The surface this nanobody covers on its target, a SnoaL-like protein from Actinomycetes, combines a patch of helical leucines, a stretch of strands bearing valines and charged side chains, and the loops around them. The structures here are models, and every effect on binding is computed from them, not measured.

Target sequence: MNCLHRLMVSHHDHLADWLSEGKPGSFQAFLDAHDPDFSLVTVPGELLDLAALRSGLSRGGGSRPGLRIRISDMTHLIPGVCQFREQHEVDNRVVDMRIVTAVVRDGRVLGLQETARPVAED

Starting nanobody: QVQLQESGGGLVQAGGSLRLSCAASAATFSRIDFGWYRQAPGKERAAAAAAYRDGVKAAADSVKGRFTISRDNAKNTVYLQMNSLKPEDTAVYYCAANEVGRLVYSYWGQGTQVTVSS

Computed backbone of the complex, before any changes:
């Protein structure tokens, strides 16, 4: 398991612990893993900084009972940049799937861009 | 935008049952996840149950086996069936909804009071 893979797994484990069980220490560990200049492009196309991410997630503790997040199929594009599959599971059933590009600087998540398969059939 | 309105709260004796409803008004629902939260006096808001757009459901351990969430996608309505109610279930219950691609619920109702007497 390489350094970027371990970082992404740890980052998402902390998030899943927060969302599933509301562990305040997990939320703080999740937030601490981000570069101060962090930016996120969400699936709907919003651009969020770290303050907005913190604000949006702060009310989410325990909101997803039973949630687990699995990281797989990581590809390293260049040093500090990877792409991977982010799978959300509840009771061993997949409830969401995302393809994520991550940018890491100095051991912290600098950027995330998330894409999911559209399921809208109009 | 999703607008949520809860109904069905009230006073009930311990051991009783109550069914909460949450009507969601939105121009387009293709894939929305819903949840029920509760906030007891002096405590933080906590999840009770979640219903995902693909039919997966989960309940918090404290209410597992007693509370059942269900959804009617044709009516954009979510229900929380609460059985075997206990005084510690007394709380304001909130419906919440989340659009595709978000991790936490972005839309919240005003809440409905549930009071369980001993």
């Amino acid at each position: 398991m390489n350094c970027l893979h371990r970082l992404m797994v740890s980052h998402h484990d902390h998030l899943a612990d927060w969302l599933s069980e509301g562990k305040p220490g997990s939320f703080q560990a999740f937030l601490d893993a981000h570069d101060p200049d962090f930016s996120l492009v969400t699936v709907p196309g919003e651009l969020l900084d770290l303050a907005a991410l913190r604000s949006g997630l702060s009310r989410g503790g325990g909101s997803r009972p039973g949630l687990r997040i699995r990281i797989s199929d990581m590809t390293h594009l260049i040093p500090g940049v990877c792409q991977f599959r982010e799978q959300h599971e509840v009771d061993n059933r997949v409830v969401d799937m995302r393809i994520v590009t991550a940018v890491v600087r100095d051991g912290r998540v600098l950027g995330l861009q998330e894409t999911a398969r559209p399921v809208a059939e109009d | 935008q999703v607008q949520l309105q809860e109904s069905g709260g009230g006073l009930v004796q311990a051991g009783g049952s109550l069914r909460l409803s949450c009507a969601a008004s939105a121009a387009t629902f293709s894939r929305i996840d819903f949840g029920w939260y509760r906030q007891a006096p002096g405590k933080e808001r906590a999840a009770a149950a979640a219903a995902y757009r693909d039919g997966v459901k989960a309940a918090a351990d404290s209410v597992k086996g007693r509370f059942t969430i269900s959804r009617d996608n044709a009516k954009n309505t979510v229900y929380l069936q609460m059985n075997s109610l206990k005084p510690e279930d007394t709380a304001v219950y909130y419906c919440a909804a989340n659009e595709v691609g978000r991790l936490v619920y972005s839309y919240w109702g005003q809440g409905t009071q549930v009071t369980v007497s001993s």

Numbering runs sequentially along each chain, not by an antibody scheme. At the start, the binder's CDR2 loop lies against target Val90 and Val95, while CDR3 reaches target Leu15, Leu19 and Leu57. Both loops meet target Arg64. Each candidate makes changes to the binder and is compared with the parent sequence, the best design up to that point.

## Candidate 1: Arg102 to Phe

Changing Arg102 to Phe in CDR3 leaves predicted binding about the same. Arginine forms a salt bridge with target Glu46. Phenylalanine instead rests against target Pro44 and Glu46 and adds a backbone hydrogen bond with target Arg64, which may offset the lost charge pair. The parent sequence stays.

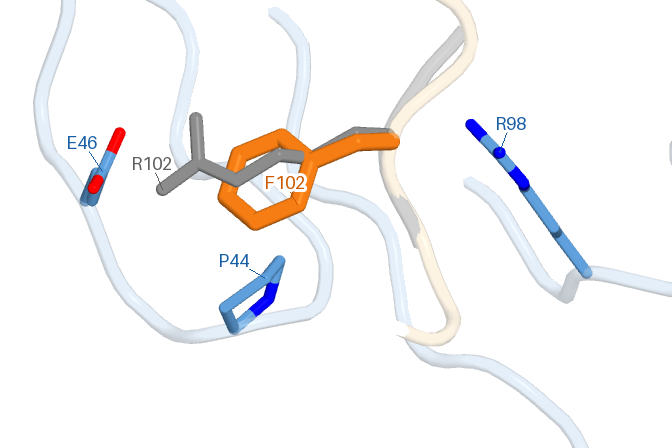
Arg102 to Phe, with the old side chain gray, the new one orange, and target Pro44, Glu46 and Arg98 blue. Here and below, any dashes link polar atoms that lie close in one sampled model; the text goes by what most predictions agree on, which may be fewer bonds.

## Candidate 2: Tyr52 to Phe

With Tyr52 to Phe in CDR2, predicted binding is weaker. Tyrosine lies against target Arg64, Val90 and Val95, but the variant cannot be placed reliably on the target. Only the hydroxyl is removed, which suggests that this polar tip matters. Tyrosine is retained.

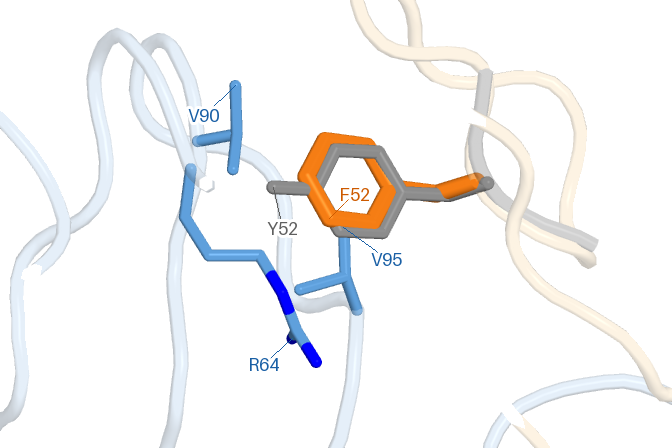
Tyr52 to Phe beside target Arg64, Val90 and Val95.

## Candidate 3: Arg102 to Tyr

Arg102 to Tyr makes no appreciable difference to predicted binding and is not kept. The salt bridge to target Glu46 becomes a hydrogen bond, and the ring leans on target Pro44. A neutral donor with some added packing seems able to stand in for the charge.

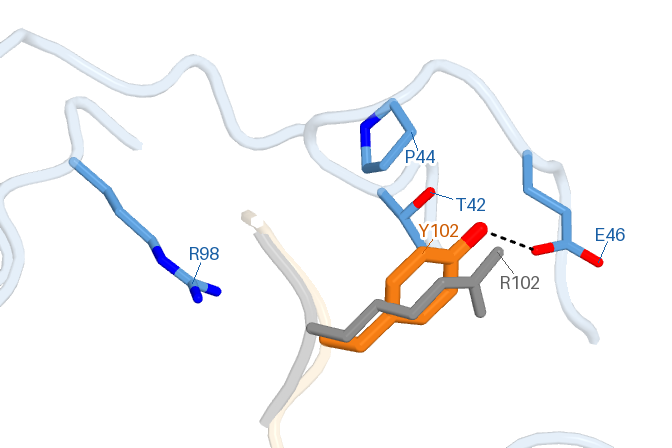
Arg102 to Tyr near target Thr42, Pro44, Glu46 and Arg98.

## Candidate 4: Val56 to Leu

Predicted binding is weaker after Val56 to Leu in CDR2, so valine stays. It sits against target Val90, Arg93 and Val95, whereas the leucine variant has no dependable modeled position. A short, beta-branched side chain may fit these strands better than a longer one.

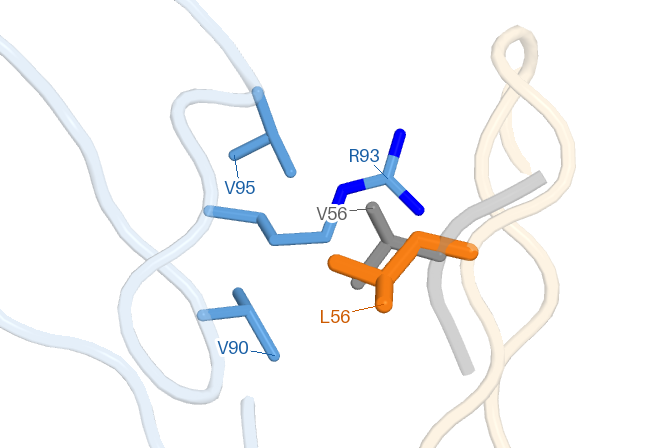
Val56 to Leu with target Val90, Arg93 and Val95.

## Candidate 5: Asp54 to Thr and Lys57 to Thr

Together, Asp54 to Thr and Lys57 to Thr in CDR2 make predicted binding much stronger. Aspartate only grazes target Arg93, Val94 and Val95, while Thr54 settles against target Val95 and Val119. Binder position 57 stays peripheral, near target Asp91. Elsewhere, binder Ala58 loses contact with target Pro65, and binder Tyr105 with target Ser63.

Threonine's methyl group plausibly suits the valines better than a carboxylate, which is costly to strip of water. Neither change is tested alone, however, so the credit belongs to the pair. Both enter the parent sequence.

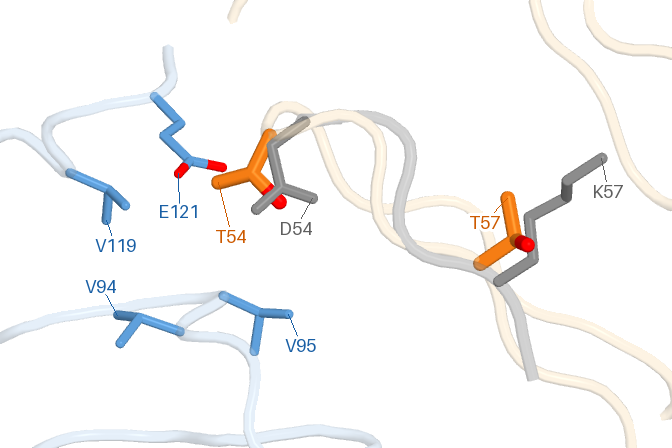
Asp54 to Thr and Lys57 to Thr, with target Val94, Val95, Val119 and Glu121.

## Candidate 6: Val56 to Phe and Gly101 to Trp

Pairing Val56 to Phe with Gly101 to Trp in CDR3 gives weaker predicted binding. Where glycine makes only glancing contact, tryptophan meets target Val43 and Pro44 and forms a backbone hydrogen bond with target Arg98. Binder Leu103 also gains contacts, but binder positions 54 and 56 both lose target Val95. That loss may outweigh the gains, though either change could be responsible. Neither is kept.

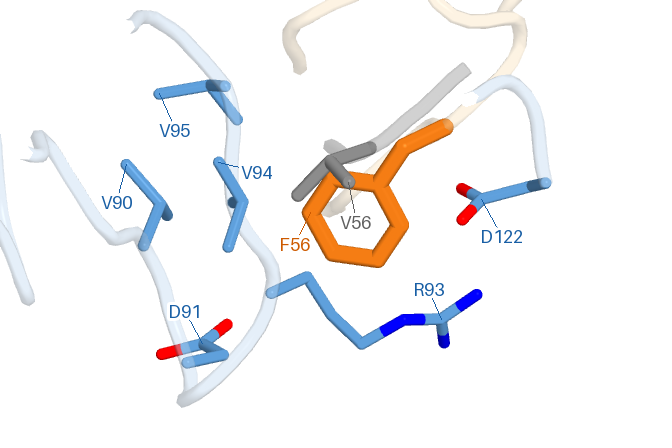
Val56 to Phe near target Val90, Arg93 and Val95.

## Candidate 7: Asn98 to Lys

Asn98 to Lys in CDR3 yields stronger predicted binding. Asparagine hardly reaches target Arg64, while lysine lies alongside it, despite their like charges.

The benefit may come from this packing and from adjustments nearby. Binder Tyr52 gains a hydrogen bond to target Arg64, and binder Leu103 gains a backbone hydrogen bond to that arginine and contact with target Leu19. Some contacts go, including binder Arg53's hydrogen bond to the backbone of target Val95. Lys98 joins the parent sequence.

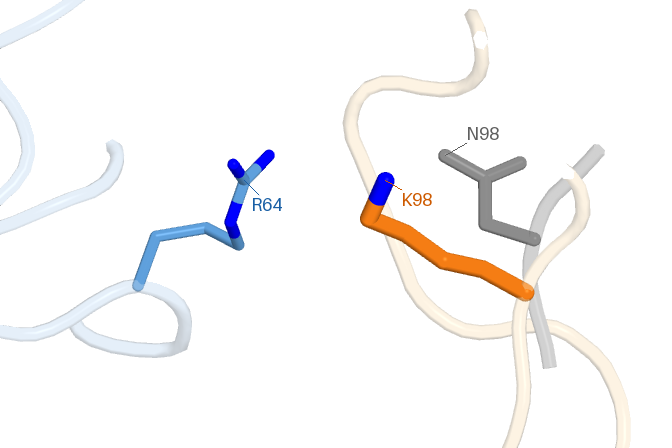
Asn98 to Lys next to target Arg64.

## Candidate 8: Thr57 to Glu

Predicted binding holds steady with Thr57 to Glu. Threonine skims target Asp91, and glutamate picks up a backbone hydrogen bond with target Arg93. Meanwhile, binder Ala47, Tyr52 and Val56 each lose some packing, perhaps canceling the gain. Threonine remains.

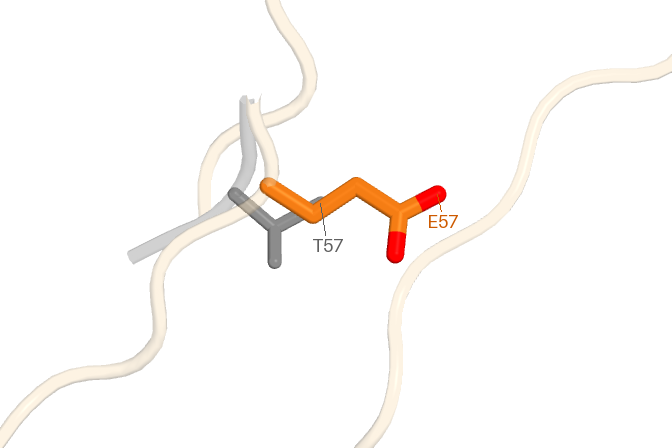
Thr57 to Glu, with no target residue close enough to draw.

## Candidate 9: Arg102 to Ser

Arg102 to Ser weakens predicted binding and is set aside. The salt bridge with target Glu46 disappears, leaving only a faint contact with target Arg64. Serine is probably too short to replace what arginine provides.

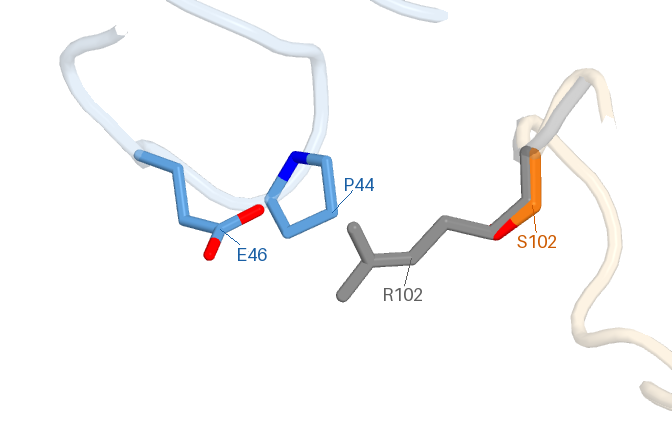
Arg102 to Ser near target Pro44 and Glu46.

## Candidate 10: Arg102 to Leu

After Arg102 to Leu, predicted binding is weaker. Leucine touches target Pro44 but gives up target Glu46. Phenylalanine and tyrosine, tolerated in an earlier parent sequence, both reach that glutamate, so contact with it appears more important than positive charge itself. Arginine stays.

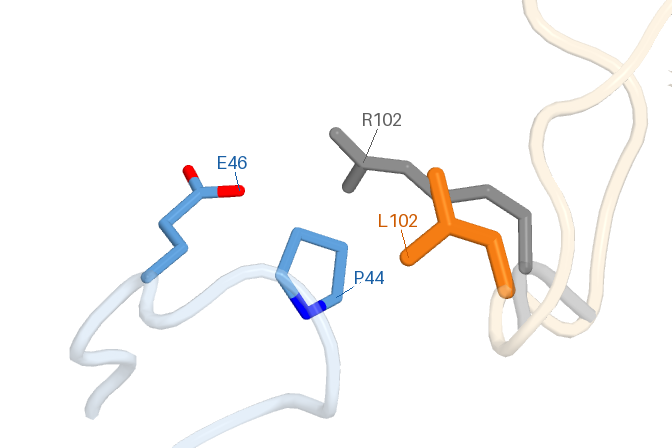
Arg102 to Leu beside target Pro44 and Glu46.

## Candidate 11: Thr57 to Val and Leu103 to Ile

Combining Thr57 to Val with Leu103 to Ile in CDR3 leaves predicted binding weaker. Valine gains a backbone hydrogen bond with target Arg93 at a previously marginal position. Isoleucine keeps target Leu19, Leu57 and the backbone bond with target Arg64, but misses target Leu15. Branching closer to the backbone may limit its reach, although the changes cannot be separated here. Both are dropped.

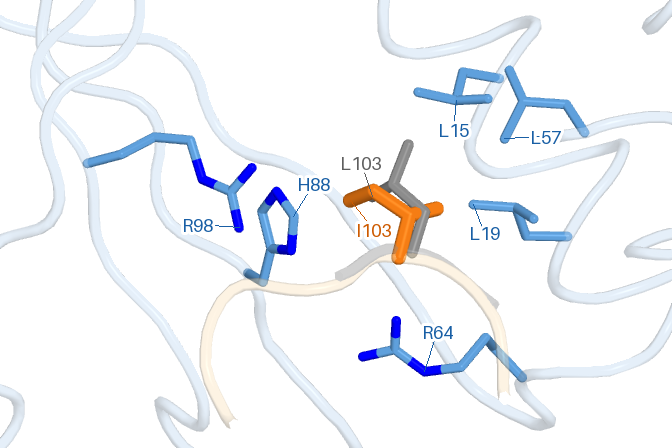
Leu103 to Ile among target Leu15, Leu19, Leu57 and Arg64.

## Candidate 12: Tyr52 to Gly

Predicted binding is much weaker with Tyr52 to Gly. The change deletes the side chain that hydrogen-bonds to target Arg64 and covers target Val90 and Val95, and no trustworthy arrangement of the complex emerges. Along with the phenylalanine result, this suggests that tyrosine anchors CDR2 through both ring and hydroxyl. It stays.

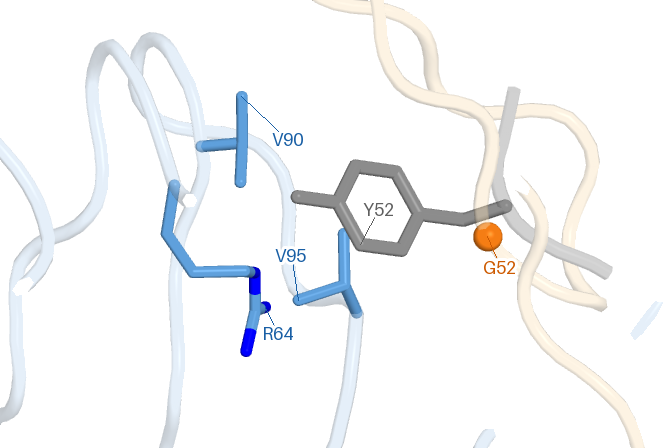
Tyr52 to Gly with target Arg64, Val90 and Val95.

## Candidate 13: Gly101 to His

Gly101 to His makes predicted binding stronger. Glycine offers only a backbone hydrogen bond with target Arg98. Histidine preserves it, nestles against target Val43, Asp96 and Ala116, and hydrogen-bonds to that aspartate through both backbone and side chain. Binder Val104 also gains contact with target Gly60.

A compact ring that can donate a hydrogen bond seems well matched to this partly acidic, partly nonpolar spot. His101 is carried forward.

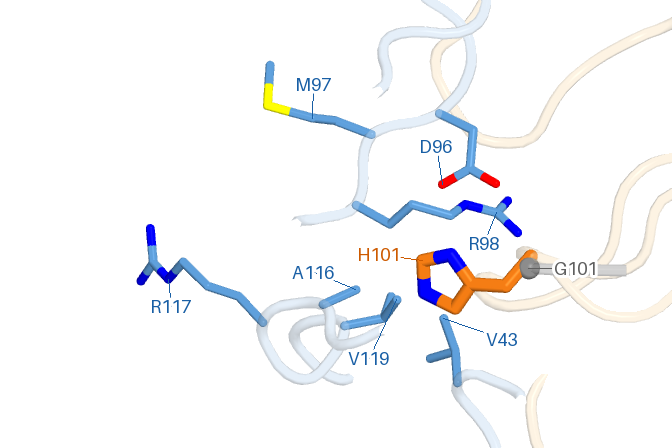
Gly101 to His among target Val43, Asp96, Arg98 and Ala116.

## Candidate 14: Tyr105 to Phe

Tyr105 to Phe in CDR3 leaves predicted binding essentially unchanged. Either ring rests against target Arg64, so the hydroxyl looks dispensable here, unlike at binder position 52. The parent sequence keeps tyrosine.

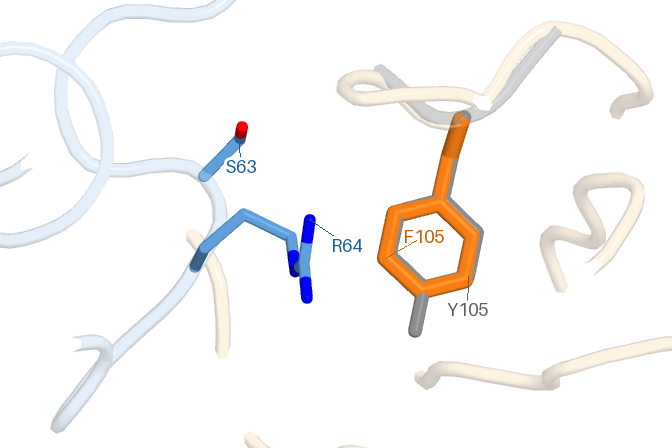
Tyr105 to Phe beside target Ser63 and Arg64.

## Candidate 15: Leu103 to Phe

With Leu103 to Phe, predicted binding is much the same. Phenylalanine retains target Leu15, Leu19, Leu57 and the backbone bond with target Arg64, and also reaches target His88. The patch apparently has room for a ring without rewarding it, and leucine stays.

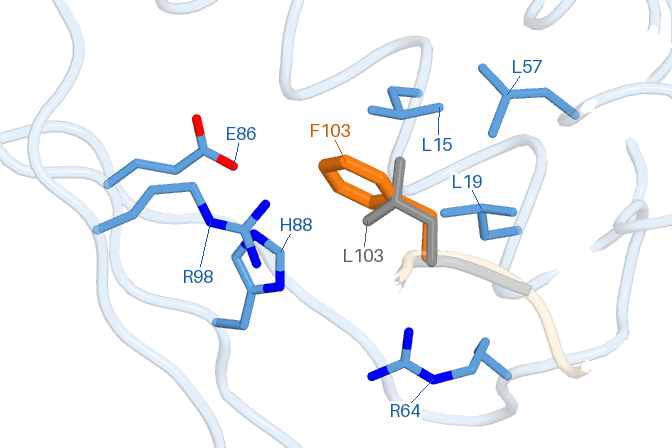
Leu103 to Phe among target Leu15, Leu19, Leu57 and His88.

## Candidate 16: Val104 to Thr

Val104 to Thr in CDR3 has no clear effect on predicted binding and is not adopted. Valine sits against target Leu57 and Gly60, which the similarly shaped but more polar threonine merely brushes. That packing probably contributes little.

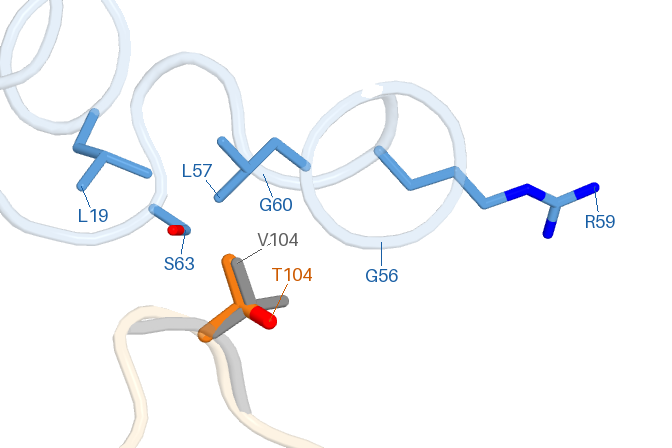
Val104 to Thr near target Leu19, Leu57, Gly60 and Ser63.

## Candidate 17: Ser30 to Asn and Leu103 to Phe

Ser30 to Asn in CDR1, together with Leu103 to Phe, leaves predicted binding level with the parent sequence. Serine touches target Asp122, while asparagine finds no consistent partner. Phenylalanine keeps leucine's contacts and adds target His88 and Arg98. Since phenylalanine alone is neutral, the serine contact appears minor. Neither change is kept.

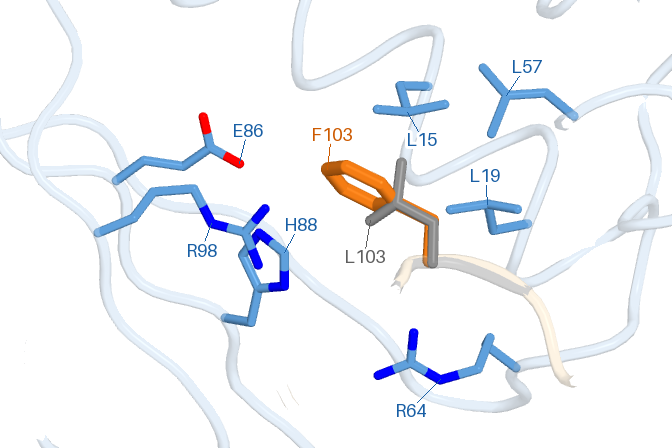
Leu103 to Phe with target Leu15, Leu19, Leu57, His88 and Arg98.

## Candidate 18: Ser30 to Arg

Predicted binding is about the same after Ser30 to Arg. Serine's contact with target Asp122 gives way to glancing contacts with target Val119, Glu121 and Asp122. No salt bridge forms, a reminder that nearby opposite charges need not pair. Serine remains.

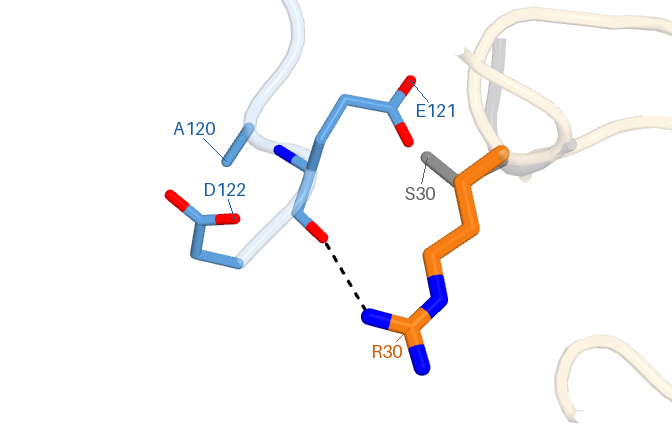
Ser30 to Arg near target Ala120, Glu121 and Asp122.

## Candidate 19: Tyr52 to Arg and Leu103 to Asn

Tyr52 to Arg with Leu103 to Asn makes predicted binding much weaker, and the binder's placement becomes uncertain. The first change would put a positive charge where tyrosine meets target Arg64, Val90 and Val95. The second would put a polar amide among target Leu15, Leu19 and Leu57. Either could be harmful, and both are discarded.

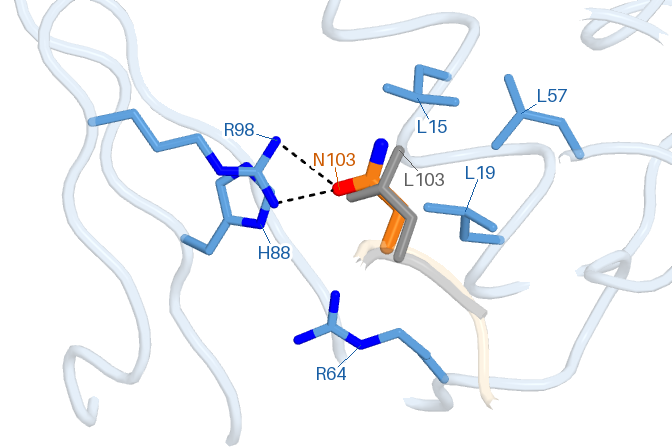
Leu103 to Asn among target Leu15, Leu19, Leu57 and Arg64.

## The resulting design

The best design is candidate 13, which carries Asp54 to Thr, Lys57 to Thr, Asn98 to Lys and Gly101 to His. Its predicted binding is much stronger than that of the starting nanobody, and its interface is modeled with confidence.

Final sequence: QVQLQESGGGLVQAGGSLRLSCAASAATFSRIDFGWYRQAPGKERAAAAAAYRTGVTAAADSVKGRFTISRDNAKNTVYLQMNSLKPEDTAVYYCAAKEVHRLVYSYWGQGTQVTVSS

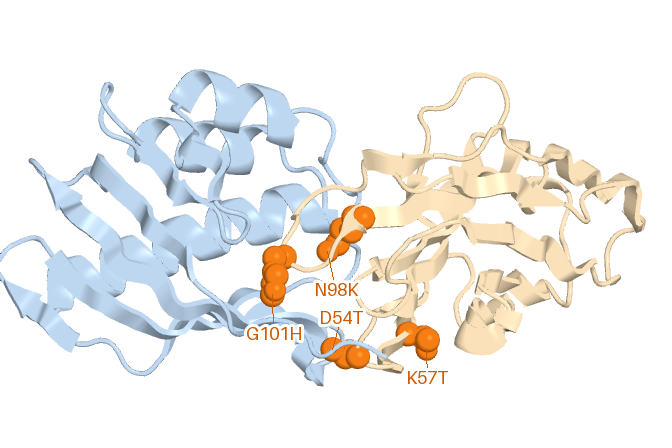
The whole final complex, with the target pale blue, the binder pale orange, and side chains that differ from the start as orange spheres.

## What this target wants from a binder

In CDR2, the predictions favor tyrosine at 52, covering target Val90 and Val95 while hydrogen-bonding to target Arg64, and a compact valine at 56. They also favor threonines at 54 and 57 as a pair. Thr54 has the clearer role in the final model, touching target Val95 and hydrogen-bonding to the backbone of target Val94.

In CDR3, they favor lysine at 98, perhaps through its effect on neighboring contacts, and histidine at 101 to engage target Asp96. Binder position 102 does best with a side chain that reaches target Glu46, whether arginine, phenylalanine or tyrosine. Position 103 suits leucine or phenylalanine, which span the target's leucine patch. Binder positions 30, 104 and 105 tolerate the changes tried.

The predictions argue against trimming binder Tyr52, enlarging Val56, or putting serine or leucine at 102. Isoleucine and asparagine at 103 and tryptophan at 101 also deserve caution, though each appears only alongside another change.